# Editing a nanobody against a DUF2442 domain-containing protein

Target, a bacterial DUF2442 domain-containing protein: MIWITEAEYIREYKIRLVFNTGAEGIADLEDVLKNDKREIFRLTAKPGNFTKFRVEADTLVWDTGLDLAPEFLFDCVKLGEMVRG

Starting nanobody and initial reference (both chains are numbered sequentially, without an antibody scheme): QVQLVESGGGLVQAGGSLRLSCAVSGRSSSRYIIGWFRQAPGKEREFVAGISSSGGSTYVADSAKGRFTISRDNAKNSVYLQMDSLKPEDTALYYCAADYYRGSDISTGAEHYHYWGQGTQVTVSS

Folding the sequences together gives this model.
Amino acid sequence: MIWITEAEYIREYKIRLVFNTGAEGIADLEDVLKNDKREIFRLTAKPGNFTKFRVEADTLVWDTGLDLAPEFLFDCVKLGEMVRG
Amino acid sequence: QVQLVESGGGLVQAGGSLRLSCAVSGRSSSRYIIGWFRQAPGKEREFVAGISSSGGSTYVADSAKGRFTISRDNAKNSVYLQMDSLKPEDTALYYCAADYYRGSDISTGAEHYHYWGQGTQVTVSS
């Protein structure tokens, strides 16, 4: 069972995520935001909106209301880089 | 991992009713948008109905509007498709699927659904 414990903005559409398992890495959400045509994704992709996120209810939530599944975000990190601070 | 398991399919006469169930496992199972899709032999997979994470919003495809109802019981981690007034053209393999976006904007596109069940067969005899 997996959930997010920490999130930190890096740059562009990159967020460092830490999971309950101790795994951490960078999720690059550019392709998700670019390719999903639903309005909430377009709104969240705006520069002033993308950085306004928080960890709530064990996942990443934006002020726009976008809420992505923690399992999906974990998959995004596994496809990208593992980052150790 | 999120797993979805469909049940409740079977053989029914035209005009009859069936209730399909989608059991969703995983820690956040009550927070997924769930969609039902169906696929008849030789046809493309088509959207049937979807329900928001809270259950507050639903969307039913035109081909099923007025006949099918989608609901959820988040205490049981289950989503239901009540199918009434069944027609032979409803014969298909029915899948439930979960969207990686957890909100109220229900997608009809299969490409937005990250997790899929193995399907349950519905056969409607004339």
């Amino acid at each position: 069972m997996i959930w997010i414990t920490e999130a930190e903005y890096i740059r562009e559409y990159k967020i460092r995520l830490v999971f309950n398992t101790g795994a951490e890495g960078i999720a690059d959400l550019e392709d998700v935001l670019k390719n999903d045509k639903r309005e909430i994704f377009r709104l969240t992709a705006k520069p002033g909106n993308f950085t306004k996120f928080r960890v709530e209810a064990d996942t990443l939530v934006w002020d726009t209301g976008l809420d992505l599944a923690p399992e999906f975000l974990f998959d995004c990190v596994k496809l990208g880089e593992m980052v150790r601070g | 991992q999120v797993q979805l398991v469909e049940s409740g399919g079977g053989l029914v006469q035209a005009g009859g009713s069936l209730r399909l169930s989608c059991a969703v496992s995983g820690r956040s199972s009550s927070r997924y948008i769930i969609g039902w899709f169906r696929q008849a032999p030789g046809k493309e997979r088509e959207f049937v109905a979807g329900i928001s994470s809270s259950g507050g919003s639903t969307y039913v495809a035109d081909s099923a509007k007025g006949r099918f109802t989608i609901s959820r019981d988040n205490a049981k981690n289950s989503v239901y498709l009540q199918m009434d007034s069944l027609k032979p053209e409803d014969t298909a393999l029915y899948y439930c699927a979960a969207d990686y976006y957890r909100g109220s904007d229900i997608s009809t596109g299969a490409e937005h659904y990250h997790y899929w069940g193995q399907g349950t067969q519905v056969t409607v005899s004339s």

Every structure and outcome here is a computer prediction, not a laboratory measurement.

## Design 1: Y32→R + Y100→W

Predicted affinity after Y32→R + Y100→W is roughly maintained. In CDR1, R32 trades a hydrogen bond to target E71 for a salt bridge to target D67. In CDR3, W100 keeps the tyrosine's nonpolar contacts but loses its hydrogen bond to target D36. Gains and losses may cancel, and neither edit is kept.

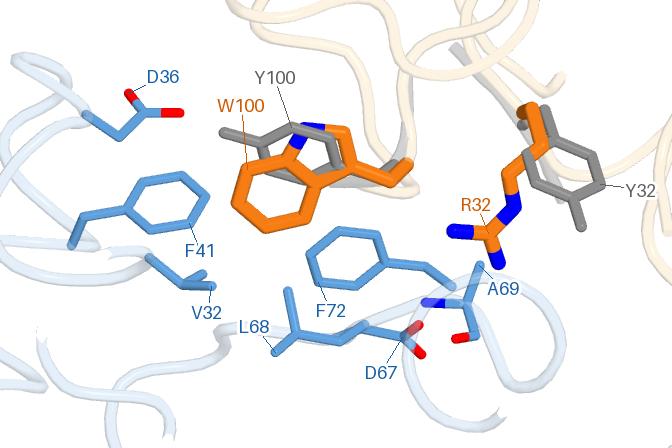
Y100→W + Y32→R near target D36, D67 and F72, with old side chains gray, new ones orange and target residues blue. In every panel, a dashed line is a polar contact in that particular model; the text counts only contacts that most of the models share.

## Design 2: R27→N + H114→Y

Against the reference, R27→N + H114→Y is predicted to bind better. In CDR1, N27 exchanges contact with target I2 for M1 and hydrogen-bonds to target E71. In CDR3, Y114 still meets target F72 and adds a hydrogen bond to target D75. Either edit could be responsible, and both enter the reference.

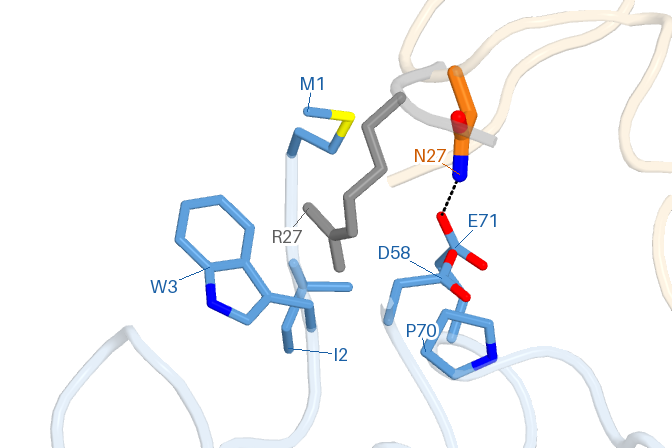
R27→N near target M1, I2 and E71.

## Design 3: Y32→F + Y100→V

All told, the Y32→F + Y100→V variant is expected to bind more strongly. F32 gives up the hydrogen bond to target E71 and lies against target A69 and E71. V100 loses target V32, D36 and F41 but retains F72 and the backbone hydrogen bond to A69, so a large ring seems unnecessary here. The binder's N-terminus now reaches target D75, while Y114 leaves it. Both edits are carried forward.

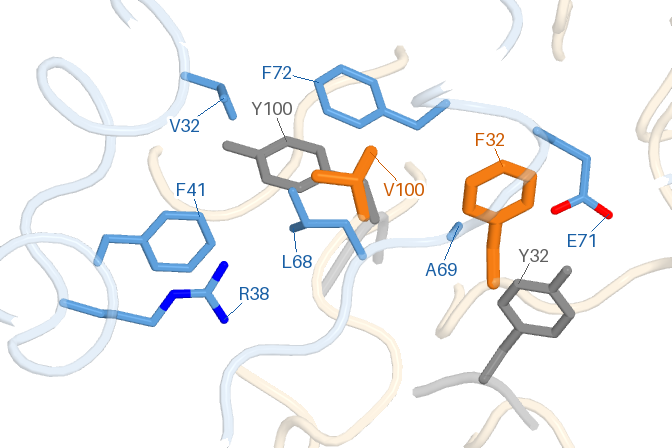
Y100→V + Y32→F near target A69, E71 and F72.

## Design 4: S28→N + Y115→R

The computed result for S28→N + Y115→R is weaker binding. In CDR3, Y115 rests against target F72 and hydrogen-bonds to target D75, whereas R115 offers only a salt bridge to D75. In CDR1, N28 loses serine's faint contact with target E71, and the binder shifts. Charge pairing may not replace the ring, though either edit could be at fault. The reference stays.

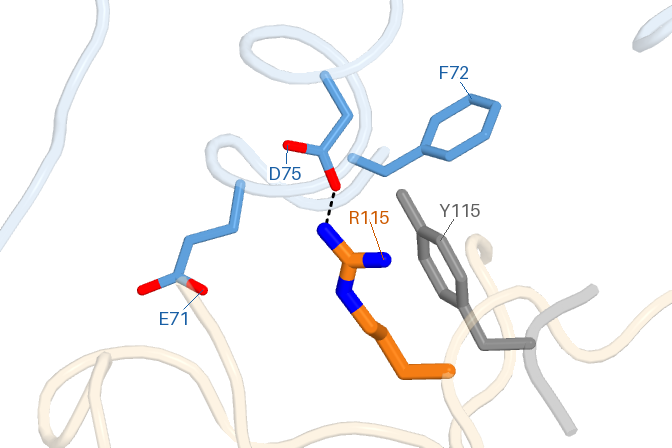
Y115→R near target F72 and D75.

## Design 5: Y114→F

For complex formation, Y114→F brings a predicted loss. Both rings touch target F72, so the direct contacts do not explain it. Elsewhere in CDR3, G103 and S104 lose hydrogen bonds to target D67 and R38, suggesting that the hydroxyl helps position the loop. Y114 stays.

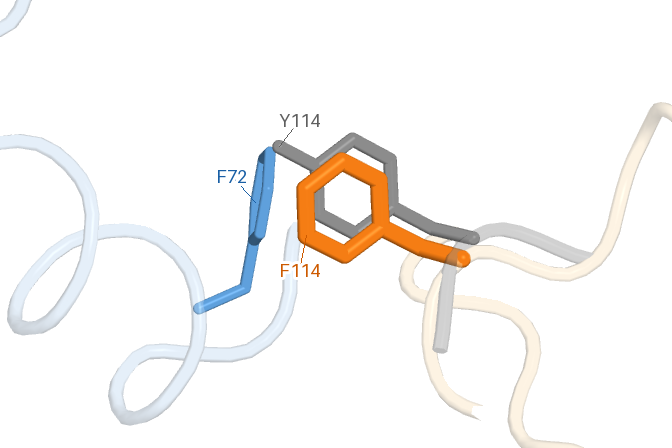
Y114→F beside target F72.

## Design 6: Y115→G

Modelled affinity after Y115→G decreases sharply. Glycine has no side chain to meet target F72 or D75, and the binder's N-terminus also lets go of D75. Tyrosine probably anchors this edge of the interface and is retained.

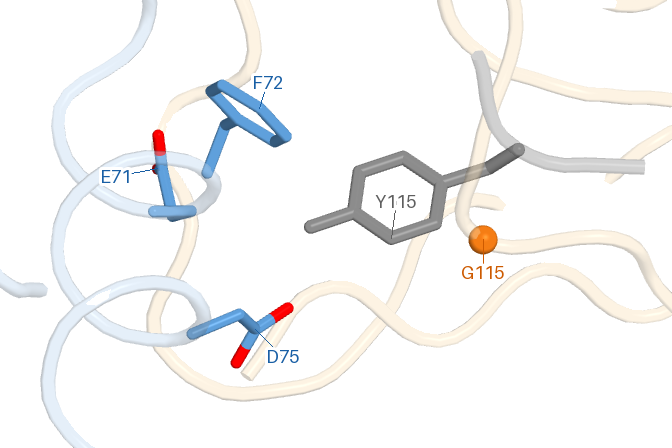
Y115→G near target E71, F72 and D75.

## Design 7: Y101→S + H112→Q

Relative to the reference, Y101→S + H112→Q is predicted to bind worse. In CDR3, Y101 spans target R38, I40, F41, L66 and D67, while serine reaches only F41. In the same loop, Q112 touches target D36 and R38 but lacks the backbone hydrogen bond to R38, and the binder moves. Uncovering the largely hydrophobic patch is a plausible cost, though the edits cannot be separated. Neither is kept.

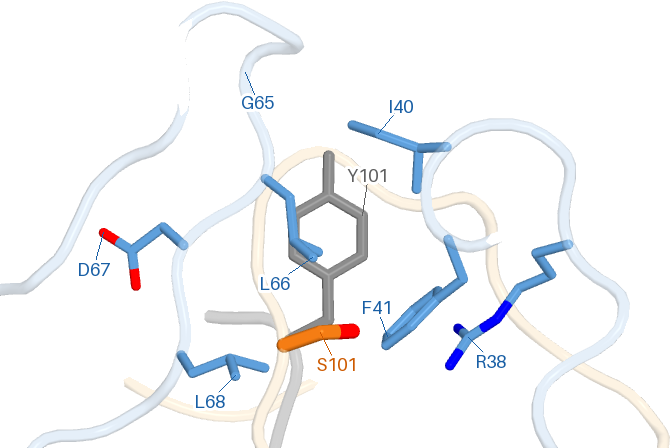
Y101→S near target R38, I40, F41 and L66.

## Design 8: N27→T

On balance, the N27→T variant is expected to bind more weakly. N27 only grazes target I2 and E71 in the reference, whereas threonine hydrogen-bonds to E71. That local gain does not explain the outcome, although the binder's N-terminus does lose target D75. N27 stays.

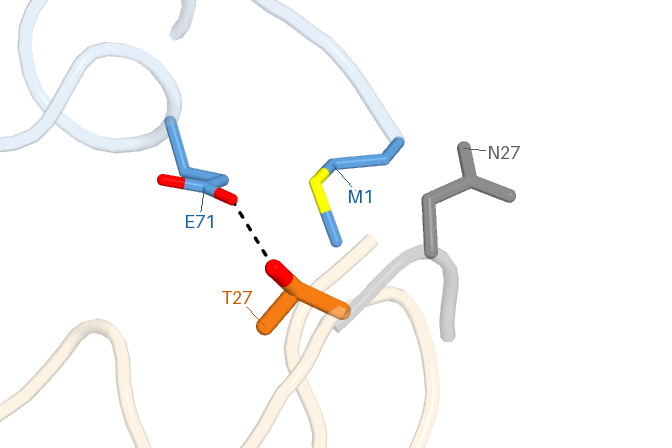
N27→T near target M1 and E71, with the old binder laid onto the new pose.

## Design 9: Y101→R + Y114→F

Much weaker binding is computed for Y101→R + Y114→F. R101 loses target I40 and D67 and brings a positive charge close to target R38, while F114 still touches target F72. Y114→F alone costs less, so arginine probably adds a penalty through repulsion and poorer fit. The reference is unchanged.

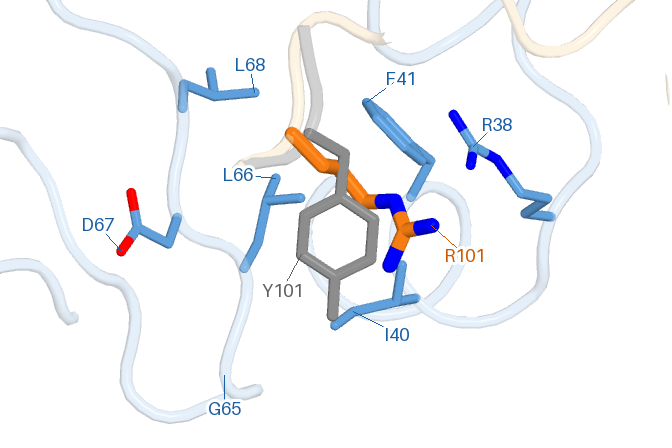
Y101→R near target R38, I40 and F41.

## Design 10: G103→S

G103→S brings a large predicted gain in complex formation. This CDR3 position keeps its backbone hydrogen bond to target D67, and the new hydroxyl also bonds to that aspartate. A small donor suits a carboxylate, and replacing glycine may also steady the loop. This design becomes the reference.

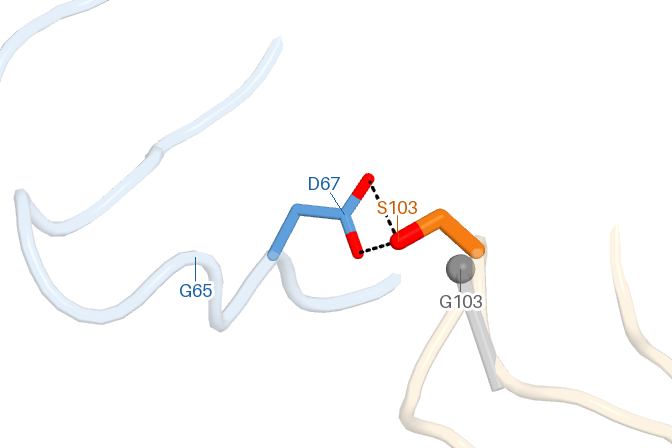
G103→S near target G65 and D67.

## Design 11: R102→Q

Predicted affinity following R102→Q increases. The CDR3 arginine forms a salt bridge with target D67 and reaches target A57 and T59, but glutamine keeps only the backbone hydrogen bond to D67. Meanwhile, binder S28 gains contact with target E71, and binder R31 forms a salt bridge to it. The shorter side chain may let CDR1 settle more favorably. Q102 joins the reference.

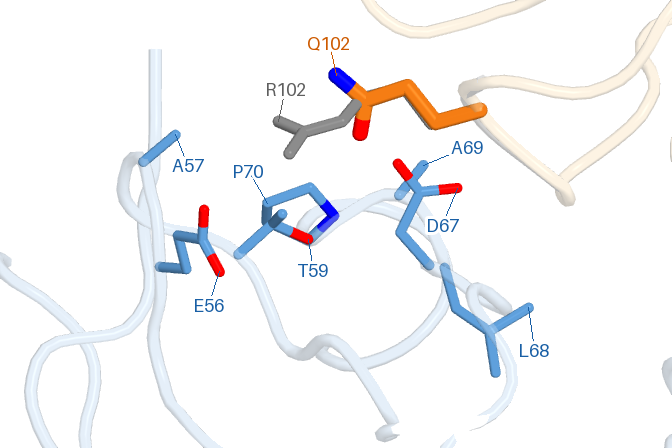
R102→Q near target A57, T59 and D67.

## Design 12: S30→F

Compared with the reference, S30→F is modelled as binding worse. In CDR1, serine brushes target M1, and phenylalanine only skims target E71. Neighboring S28 and R31 lose close contact with E71, so the ring may disturb the loop while offering little itself. S30 stays.

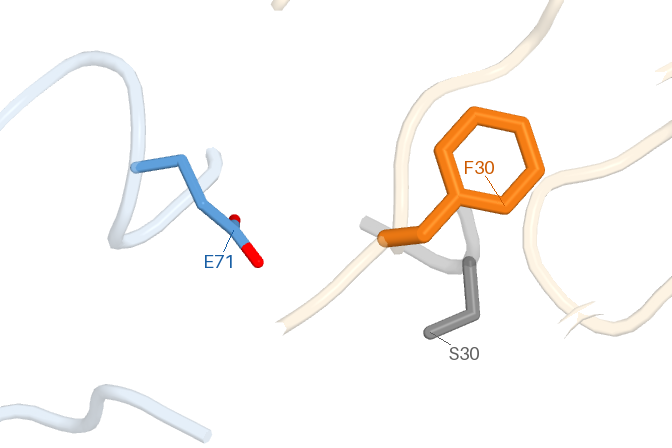
S30→F near target E71, with the old binder laid onto the new pose.

## Design 13: S28→Y + Y101→L

Overall, the S28→Y + Y101→L variant is expected to bind far more weakly. Y28 keeps target E71 and adds I2, but L101 loses target I40 and D67, and the binder's N-terminus detaches. Leucine may cover the patch less well than a flat ring, though Y28 could contribute. Neither edit is kept.

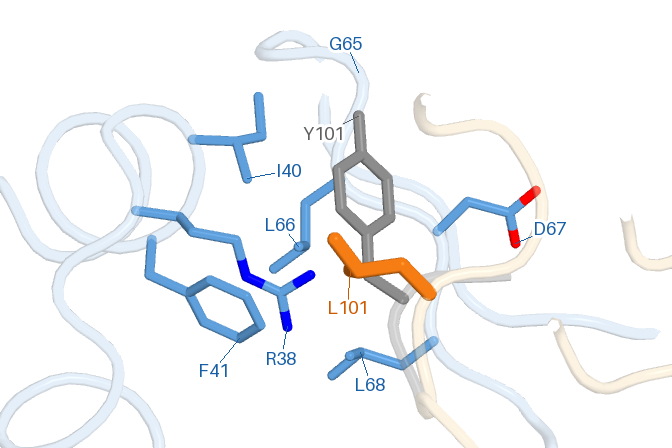
Y101→L near target I40, F41, L66 and D67.

## Design 14: Y101→V

For Y101→V, the computation gives much weaker binding. Valine touches target F41 and L66 but falls short of R38, I40 and D67. This lone edit suggests that the position needs reach and shape as well as hydrophobicity. Y101 stays.

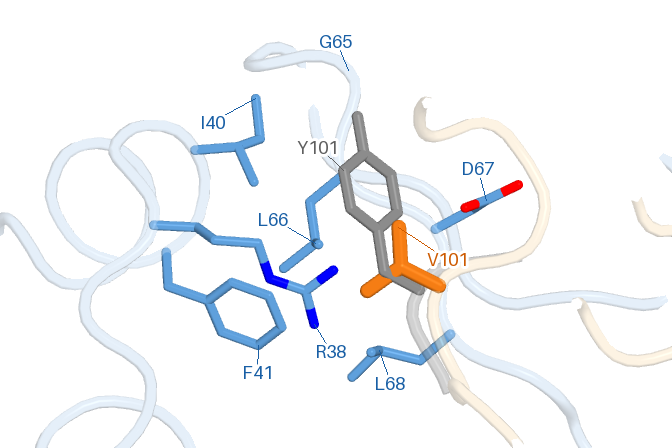
Y101→V near target R38, I40, F41 and L66.

## Design 15: D99→W

The predicted consequence of D99→W is a large loss in complex formation. In CDR3, D99 forms a salt bridge with target R38. With tryptophan, no reliable placement of the binder emerges, so its contacts cannot be read. Lost charge pairing and added bulk are both plausible causes, and D99 stays.

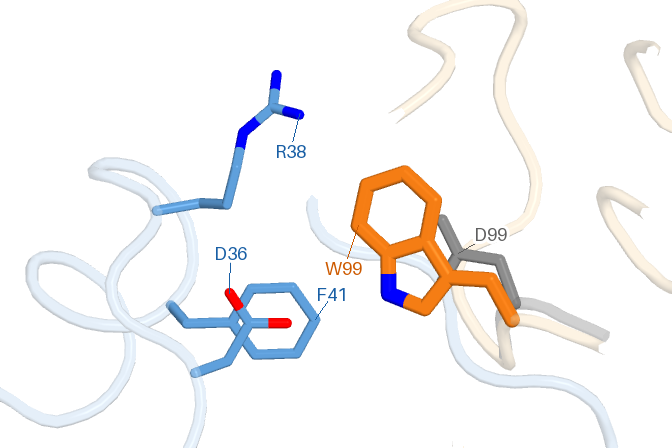
D99→W near target D36, R38 and F41.

## Design 16: S28→P + Y101→F

Expected affinity after S28→P + Y101→F decreases. F101 meets the same target residues as tyrosine, while P28 moves from target E71 to M1. The cost could come from proline reshaping CDR1 or from the missing hydroxyl at 101. The reference stands.

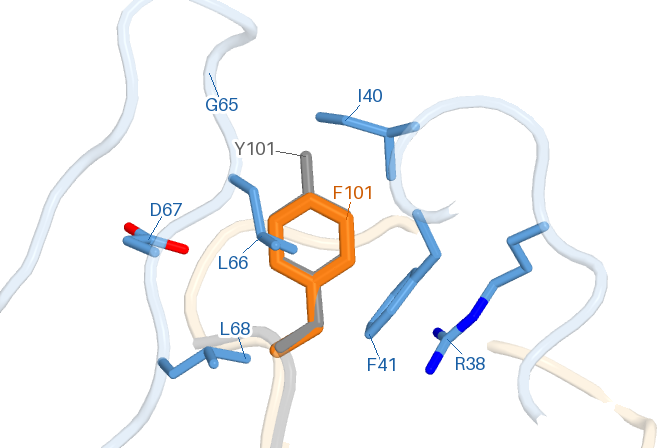
Y101→F near target R38, I40, F41 and L66.

## Design 17: Y115→E

Set against the reference, Y115→E is predicted to bind far worse. Glutamate abandons target F72 and replaces the hydrogen bond to target D75 with a nearby like charge. Binder R31 also loses its salt bridge to target E71. Repulsion probably compounds the loss of the ring, and Y115 stays.

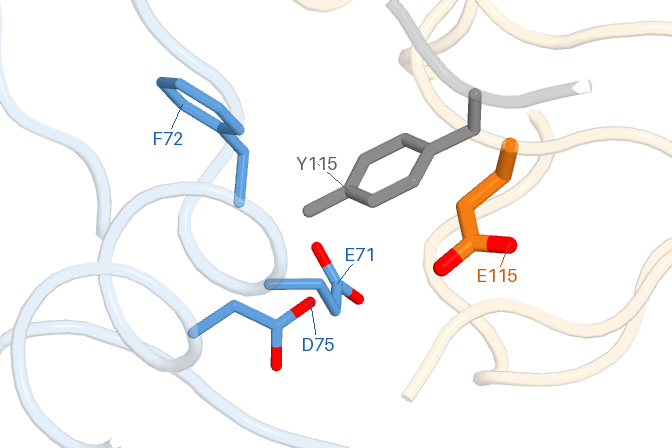
Y115→E near target E71, F72 and D75.

## The final design

The best overall is design 11, carrying R27→N + Y32→F + Y100→V + R102→Q + G103→S + H114→Y. It is predicted to bind far better than the start, with a confidently modelled interface.

Final sequence: QVQLVESGGGLVQAGGSLRLSCAVSGNSSSRFIIGWFRQAPGKEREFVAGISSSGGSTYVADSAKGRFTISRDNAKNSVYLQMDSLKPEDTALYYCAADVYQSSDISTGAEHYYYWGQGTQVTVSS

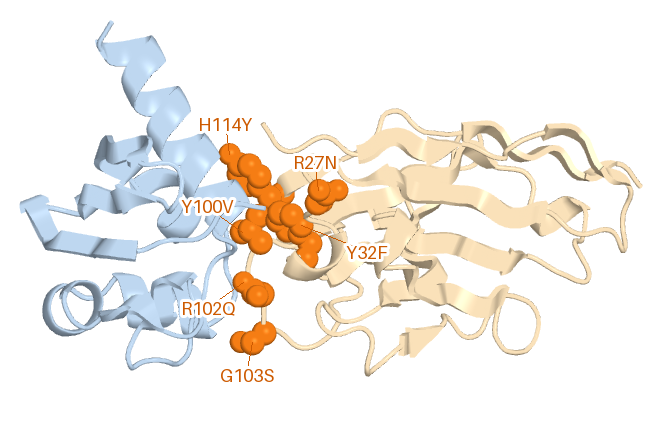
The whole final complex, with the target pale blue, the binder pale orange and side chains that differ from the start as orange spheres.

## What this target wants from a binder

The predictions favor an interface led by CDR3. Binder position 99 suits an aspartate paired with target R38, and 101 suits a tyrosine spread across target R38, I40, F41 and L66. Positions 100 and 102 hydrogen-bond through their backbones to target A69 and D67, and valine and glutamine suffice there. At 103, a small hydroxyl donating to target D67 gives the clearest single gain.

On the target helix bearing E71, F72 and D75, the predictions favor binder tyrosines at 114 and 115. CDR1 supports them with R31 and F32 against target E71, and fares best with N27 and serines at 28 and 30 among the variants tried.

The predictions argue against small or aliphatic side chains at 101, tryptophan at 99, and removing the hydroxyl at 114 or the ring at 115. They also disfavor positive charge beside target R38 and negative charge beside target D75.